Editing a helical minibinder against a bacterial antibiotic biosynthesis monooxygenase

Our target is a bacterial antibiotic biosynthesis monooxygenase, with this sequence: MHVVIFEVEPTADGKPRYLEIAGELRAELQNIDGFLSIERFQSLNDEGRMLSLSYWRDAEAIAAWRANGSHRLAQAEGRRELFADYRIRIAEVVRDYTMTDRAEAPQAPPDETS

We start from this minibinder of 86 residues: SKEEEVDRRAQTLIRLMERLYEKADEKDKGEIRAFALLLPEFLTLAGGNYDVLGRIIKIIARAMLRVAEDVDDEEAKEELRELIEN

Backbone model:
């Protein structure tokens, strides 16, 4: 499983519209084979900063992005007033578990029950 | 190829967003900025899925058409309608 991490800084006045548009565009991602989920988070330490996390089945689900499209968008980003800076990280999820779903959790010693 | 067609359409959309941004009042500038913040993310995430890329481009083009009407830019309106219809 892979995660794509976007960091962006919408303006305070623009944030409600940004979130509304993000919701509309999110529906289109559901049609992509290998897309699992996306969610947005507000930084508690920096009200101007938002995080977008998306989860993908494998690297191939996101690999086509690197073909050409991103480089051409980056060239268009020369106008900073319109296209704000952002940061993207792509990472592999090494373990995925919850309080109740323990299949990938680190194994605890069984000594407590014996 | 479908990739070249989608790239051309995306570049047209970006150019039109920049053109409209120069003419827009502050309310319409805010609209364009909100889409511009999301465009790198969603075009990245859509990747080589050209059907999804095409629909994202059309969603944004429809919003930019409203801005083009506000600023009375007939050339931008015509180009945006073409993006929406094709």
């Amino acid at each position: 499983m892979h995660v794509v991490i976007f960091e962006v800084e919408p303006t305070a006045d623009g944030k409600p519209r940004y979130l509304e548009i993000a919701g509309e565009l999110r529906a289109e991602l559901q049609n992509i084979d290998g897309f699992l989920s996306i969610e947005r988070f507000q930084s508690l330490n920096d009200e101007g900063r938002m995080l977008s996390l998306s989860y993908w089945r494998d690297a191939e689900a996101i690999a086509a992005w690197r073909a050409n499209g991103s480089h051409r968008l980056a060239q268009a980003e020369g106008r900073r007033e319109l296209f704000a800076d952002y940061r993207i990280r792509i990472a592999e999820v090494v373990r995925d578990y919850t309080m109740t779903d323990r299949a990938e959790a680190p194994q605890a010693p069984p000594d407590e029950t014996s | 190829s479908k990739e070249e067609e989608v790239d051309r359409r995306a570049q047209t959309l970006i150019r039109l967003m920049e053109r409209l941004y120069e003419k827009a009042d502050e309310k319409d500038k805010g609209e364009i900025r909100a889409f511009a913040l999301l465009l790198p993310e969603f075009l990245t995430l859509a990747g080589g899925n050209y059907d999804v890329l095409g629909r994202i481009i059309k969603i944004i083009a429809r919003a930019m058409l409203r801005v083009a009407e506000d600023v009375d830019d007939e050339e931008a309106k015509e180009e945006l309608r073409e993006l929406i219809e094709n």

Let's look at the site. The target's strands form a floor, where hydrophobic V4, F6, W56 and Y86 share space with polar R40 and S52. A helical stretch carrying R17, Y18, I21, L25, E28 and L29 borders it, as do W65, R72, L82 and F83. The binder lays its second helix into this site, with its first and third helices alongside.

All the structures and binding effects we discuss are computed predictions, plausible but unmeasured. Each step edits the best design so far, which we call the template.

Step 1. We begin with I14F in the first helix, and it scores about level with the template. The isoleucine rests against the target's L73, A76 and F83. The phenylalanine keeps only F83, while elsewhere the binder's T44 picks up the target's I88. Either hydrophobic side chain seems acceptable here, and we keep I14.

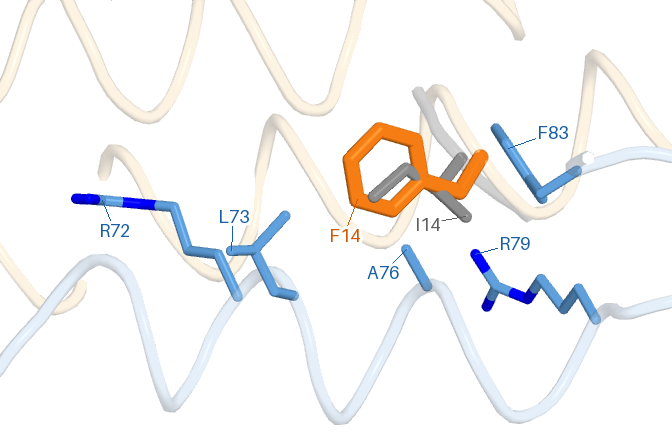
I14F, with the old side chain in gray, the new one in orange, and target residues including L73, A76 and F83 in blue. In every panel, a dashed line is a polar contact in that particular model; the text goes by what most predictions agree on, which may be fewer bonds.

Step 2. Next comes E31L in the second helix, which is predicted to be strongly deleterious. The glutamate lies against the target's R17 and forms a salt bridge with it. With leucine, the binder can no longer be placed reliably on the target. A plausible reading is that a purely hydrophobic side chain makes a poor neighbor for that arginine.

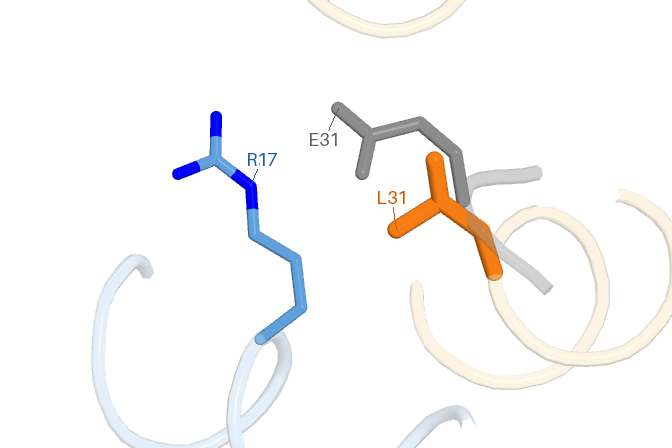
E31L beside the target's R17.

Step 3. T44D, further along that helix, is predicted to be neutral. The threonine touches the target's W65, and the aspartate keeps that contact, adds a backbone hydrogen bond to it and reaches G69. Elsewhere the binder's F35, L37 and E41 gain contacts with the target's R17, A84 and Y18, respectively, but its E31 loses the salt bridge. Perhaps these changes cancel, and the template stays as it is.

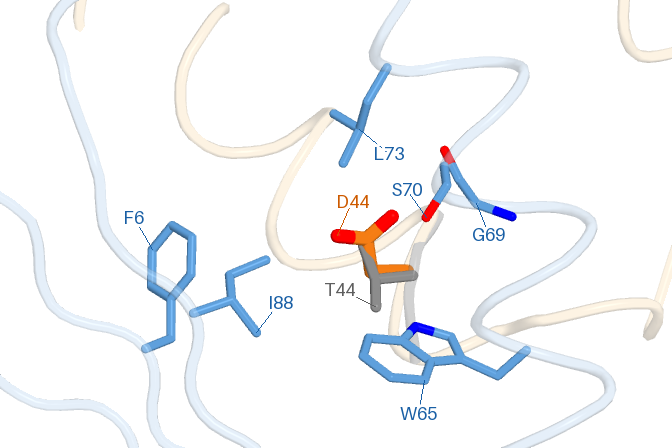
T44D among target residues including W65, G69 and I88.

Step 4. Now take E41Y, also in the second helix, which scores far below the template. The glutamate reaches the floor of the site, where it leans on the target's F6, pairs with R40 and hydrogen bonds to S52. The tyrosine variant yields no dependable model of the complex. Its ring is bulky and uncharged, so it probably cannot reproduce that polar arrangement.

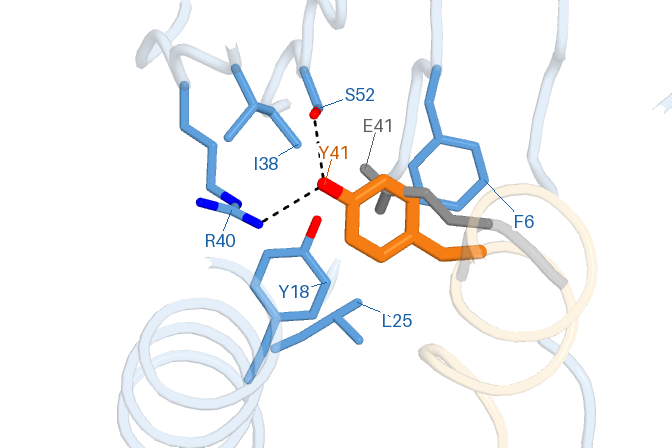
E41Y with the target's F6, Y18, R40 and S52.

Step 5. For L39Q, in the same helix, the predicted effect is strongly negative. The leucine sits against the target's F83, and with glutamine the binder's position becomes uncertain. An amide may be costly to bury beside an aromatic ring, though the leucine could also be supporting the binder's own fold.

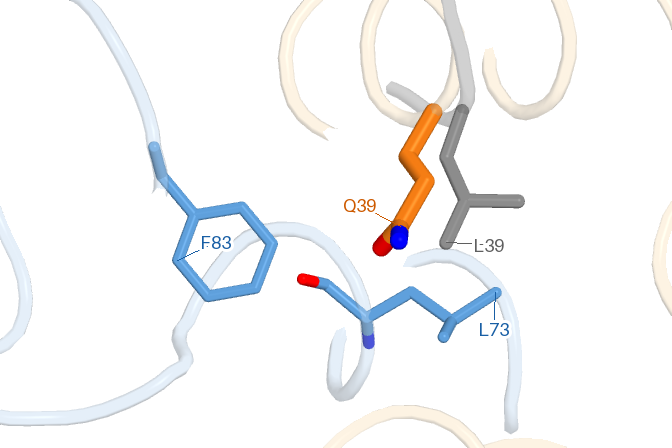
L39Q near the target's L73 and F83.

Step 6. E3K reverses a charge near the start of the first helix, and the predicted effect is negligible. Both side chains only graze the target's A67 and N68, although the binder's T44 gains a contact with the target's I88. Charge seems to matter little at this fringe position, and we keep E3.

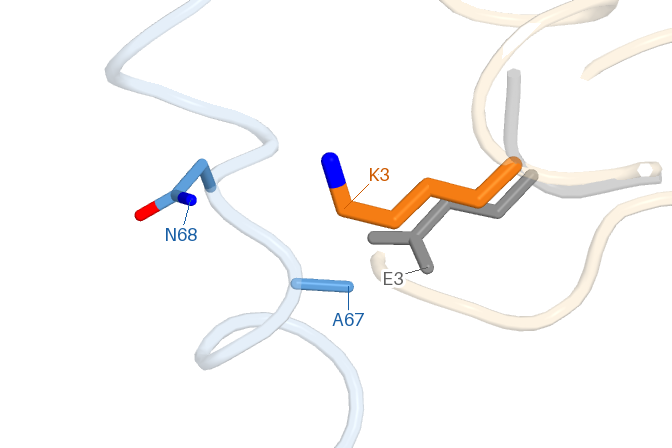
E3K next to the target's A67 and N68.

Step 7. Here we pair E31Y with A46M, both in the second helix, and the design scores far below the template. Tyrosine removes the charge that faces the target's R17, while methionine lengthens a side chain that just brushes the target's L29 and I32. No trustworthy complex emerges. Step 2 makes the loss of E31 a suspect, but crowding by methionine could contribute too.

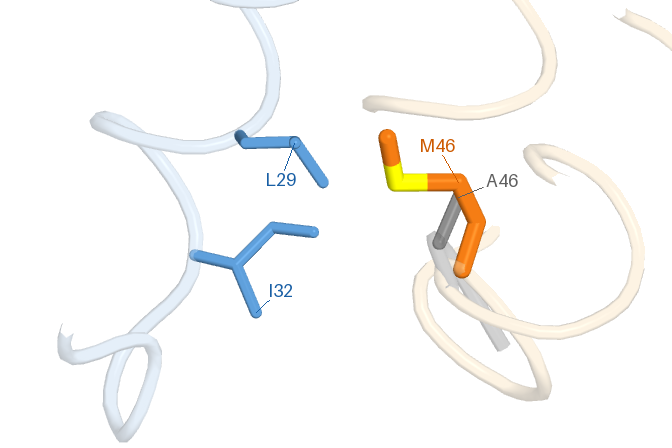
A46M with the target's L29 and I32.

Step 8. In the third helix, R55N and I56H together are predicted to be highly deleterious. In the template, the arginine forms a salt bridge with the target's E28, and the isoleucine covers L25 and E28. The variant has no clear placement. It gives up a charge pair and puts a polar ring by a hydrophobic patch, and either might be responsible.

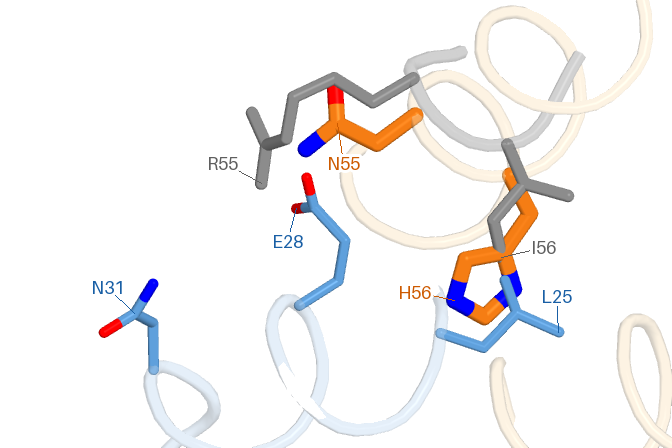
R55N and I56H opposite the target's L25, E28 and N31.

Step 9. Back in the second helix, E31K with L45I has a large negative predicted effect. Lysine puts a positive charge where glutamate pairs with the target's R17. Isoleucine reshapes a side chain that nestles among the target's V4, L29 and W56. Repulsion and poor fit are both reasonable guesses, but we have no reliable structure and cannot separate the edits.

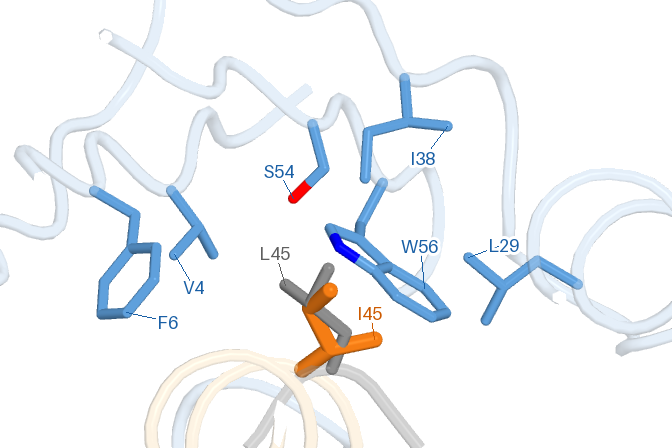
L45I among target residues including V4, L29 and W56.

Step 10. L37F in the second helix and N49I in the following loop together score below the template. The leucine contacts the target's P10 and Y18, and phenylalanine extends that to T11 and A84. Binder position 49 touches the target's I32 both before and after. Notice that wider contact need not mean a better design; these contacts do not explain the decline.

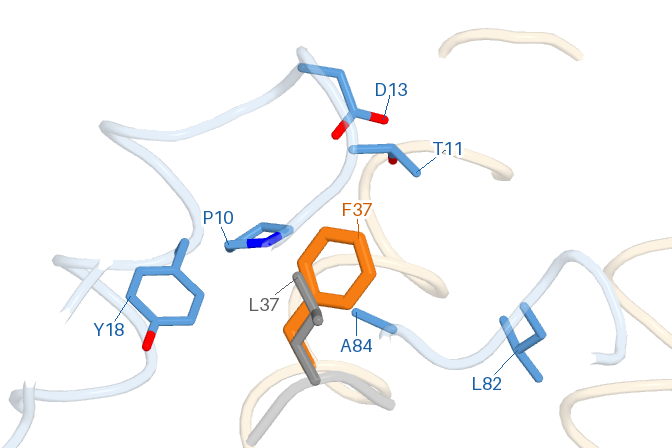
L37F with the target's P10, T11, Y18 and A84.

Step 11. R33E and L45V, both in the second helix, are jointly predicted to be deleterious. Binder position 33 stays at the margin, skimming the target's L82 and now E81 as well. The valine keeps the target's L29 and W56 but no longer reaches V4. That may leave a gap, despite new contacts from the binder's Q11 and L39 to the target's R72 and L73. The added negative charge near E81 could also play a part.

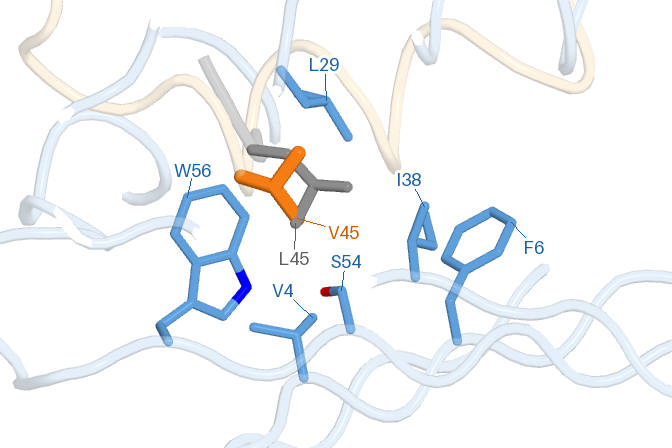
L45V with the target's V4, L29 and W56.

Step 12. With V52W in the third helix, the predicted effect is negative. Valine lies against the target's E28 and I32, whereas tryptophan keeps only I32, and the binder's R55 also stops packing against E28. The binder's L37, E41 and T44 gain contacts, but the large ring seems to cost more by disturbing the local fit.

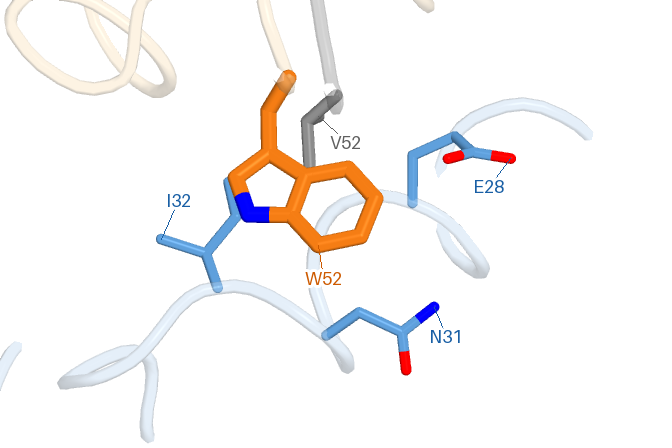
V52W beside the target's E28, N31 and I32.

Step 13. E41D, in the second helix, scores far below the template. The glutamate engages the target's F6, R40 and S52, and with aspartate the prediction fails to settle on a convincing complex. The charge is the same, but the side chain is one carbon shorter. Together with E41Y, this suggests that the position needs both the acid and the reach to deliver it.

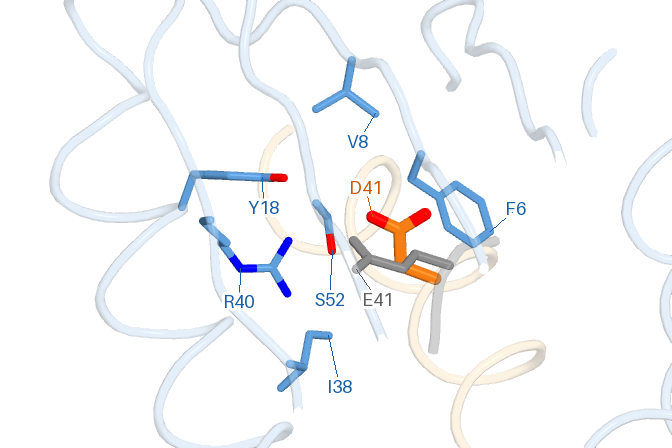
E41D, laid onto the template's pose, with the target's F6, Y18, R40 and S52.

Step 14. I56V, in the third helix, scores above the template. Isoleucine contacts the target's L25 and E28, and valine keeps just L25. Meanwhile the binder's E41 gains a hydrogen bond to the target's Y18, and its R33 and F35 settle against the target's L82 and R17, although its N49 leaves I32. A smaller side chain that is still hydrophobic may let the second helix seat better. This design becomes our template.

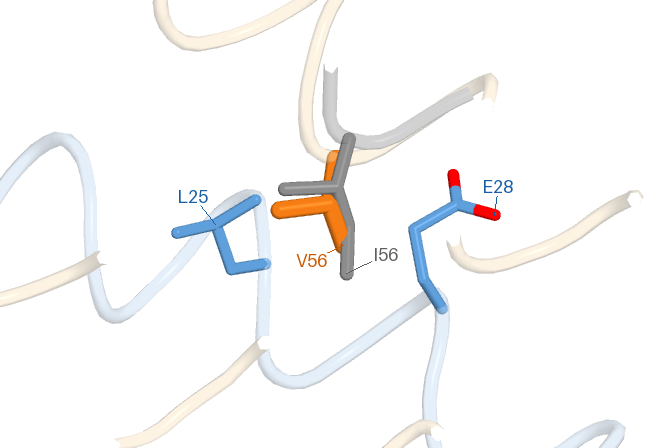
I56V opposite the target's L25 and E28.

Step 15. L53I, nearby in that helix, is predicted to be deleterious. The leucine has no consistent contact with the target, and isoleucine only grazes the target's R72. The binder's A34 and P40 gain contacts, while its Y21, I60 and A63 lose the target's E81, L25 and I21, respectively. The effect is probably indirect, with the altered branching shifting how the helices sit.

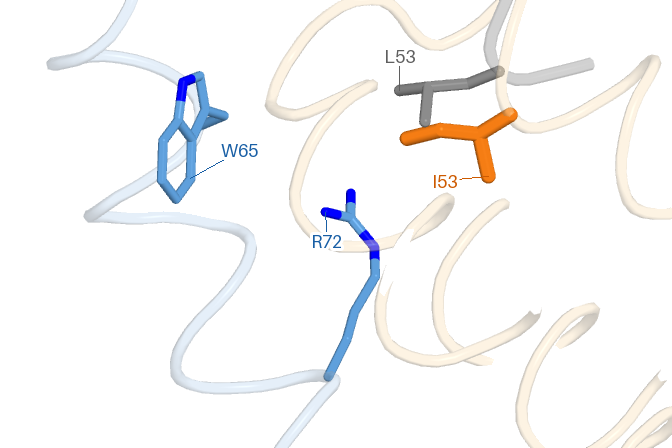
L53I with the target's W65 and R72.

Step 16. For T44I in the second helix plus R55L in the third, the predicted effect is strongly negative. In this template the threonine lightly touches the target's W65, S70 and I88, and the arginine still pairs with E28. The variant cannot be positioned with any certainty. Both steps that remove R55 fare badly, which hints that its salt bridge matters, but neither tests it alone.

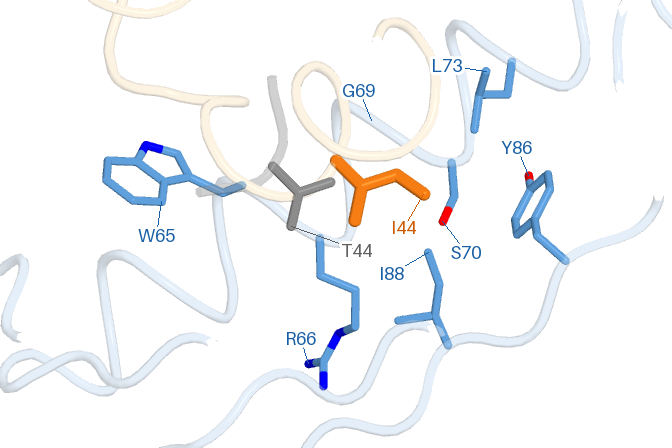
T44I among target residues including W65, S70 and I88.

Step 17. L20V in the first helix and R33H in the second are together predicted to be beneficial. Neither side chain at binder position 20 keeps in steady touch with the target. The arginine contacts the target's T11 and L82, histidine retains L82, and the binder's L39 regains the target's F83. These small shifts offer no clear explanation, and we cannot credit either edit alone. Both go into the template.

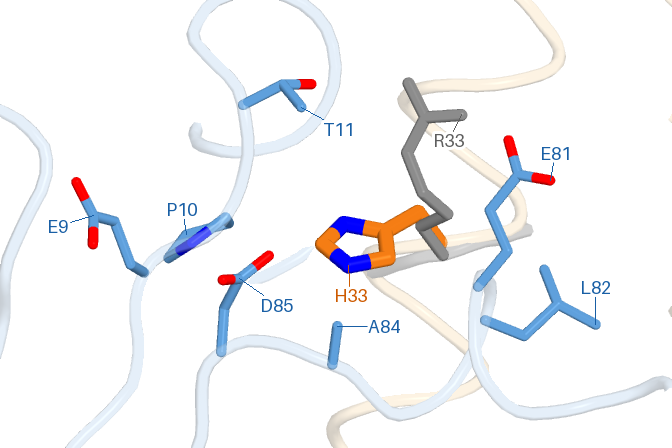
R33H near the target's T11, L82 and A84.

Step 18. P40I, in the second helix, has a positive predicted effect. Proline contacts the target's F83 and Y86, and isoleucine keeps both while reaching F6. The binder's H33 also gains a hydrogen bond to the backbone of the target's A84, while the binder's F42 loses the target's A22. Isoleucine probably fills this aromatic pocket more fully, and replacing proline may steady the helix. We carry this edit forward.

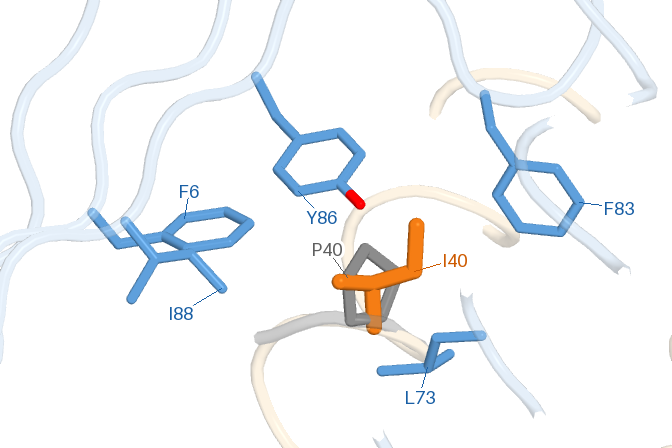
P40I with the target's F6, F83 and Y86.

That brings us to the best design overall, which carries L20V, R33H, P40I and I56V. It scores far above the starting design, and its interface is predicted with confidence. Here is its sequence: SKEEEVDRRAQTLIRLMERVYEKADEKDKGEIHAFALLLIEFLTLAGGNYDVLGRVIKIIARAMLRVAEDVDDEEAKEELRELIEN

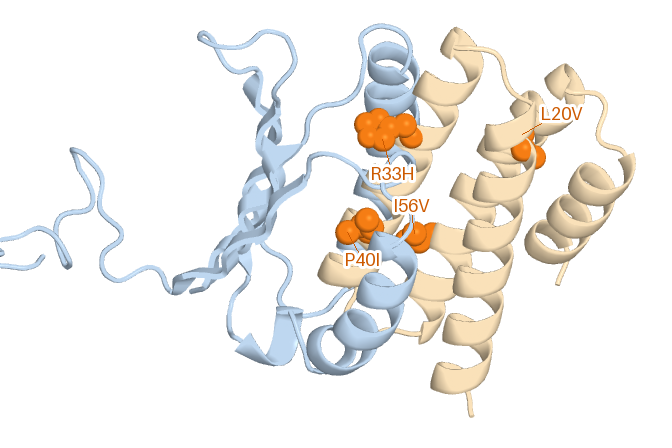
The whole final complex, with the target in pale blue, the binder in pale orange, and the side chains that differ from the start as orange spheres.

So what does this target want from a binder? The predictions favor a largely hydrophobic second helix with a glutamate at position 41, long enough to meet the target's R40, S52 and Y18. Around it, they favor isoleucine at 40 against the target's F6, F83 and Y86, and they retain leucine at 45 against V4, L29 and W56, though that leucine is only tested in paired edits. The binder's F35, L38 and F42 cover the target's helix around I21 and L25, but remain untested.

Toward the edges, the predictions favor glutamate at 31 beside the target's R17, even though the final model shows packing there without a salt bridge. They favor compact valines at 52 and 56 and, less certainly, arginine at 55 opposite the target's E28. Histidine at 33 is supported only together with valine at 20.

As for what to avoid in the binder, the predictions argue against a shorter acid or an aromatic ring at 41, leucine at 31, a polar amide at 39 and a bulky ring at 52. Even swapping leucine for isoleucine at 53 is unfavorable, so a side chain's length and shape appear to count alongside its chemistry.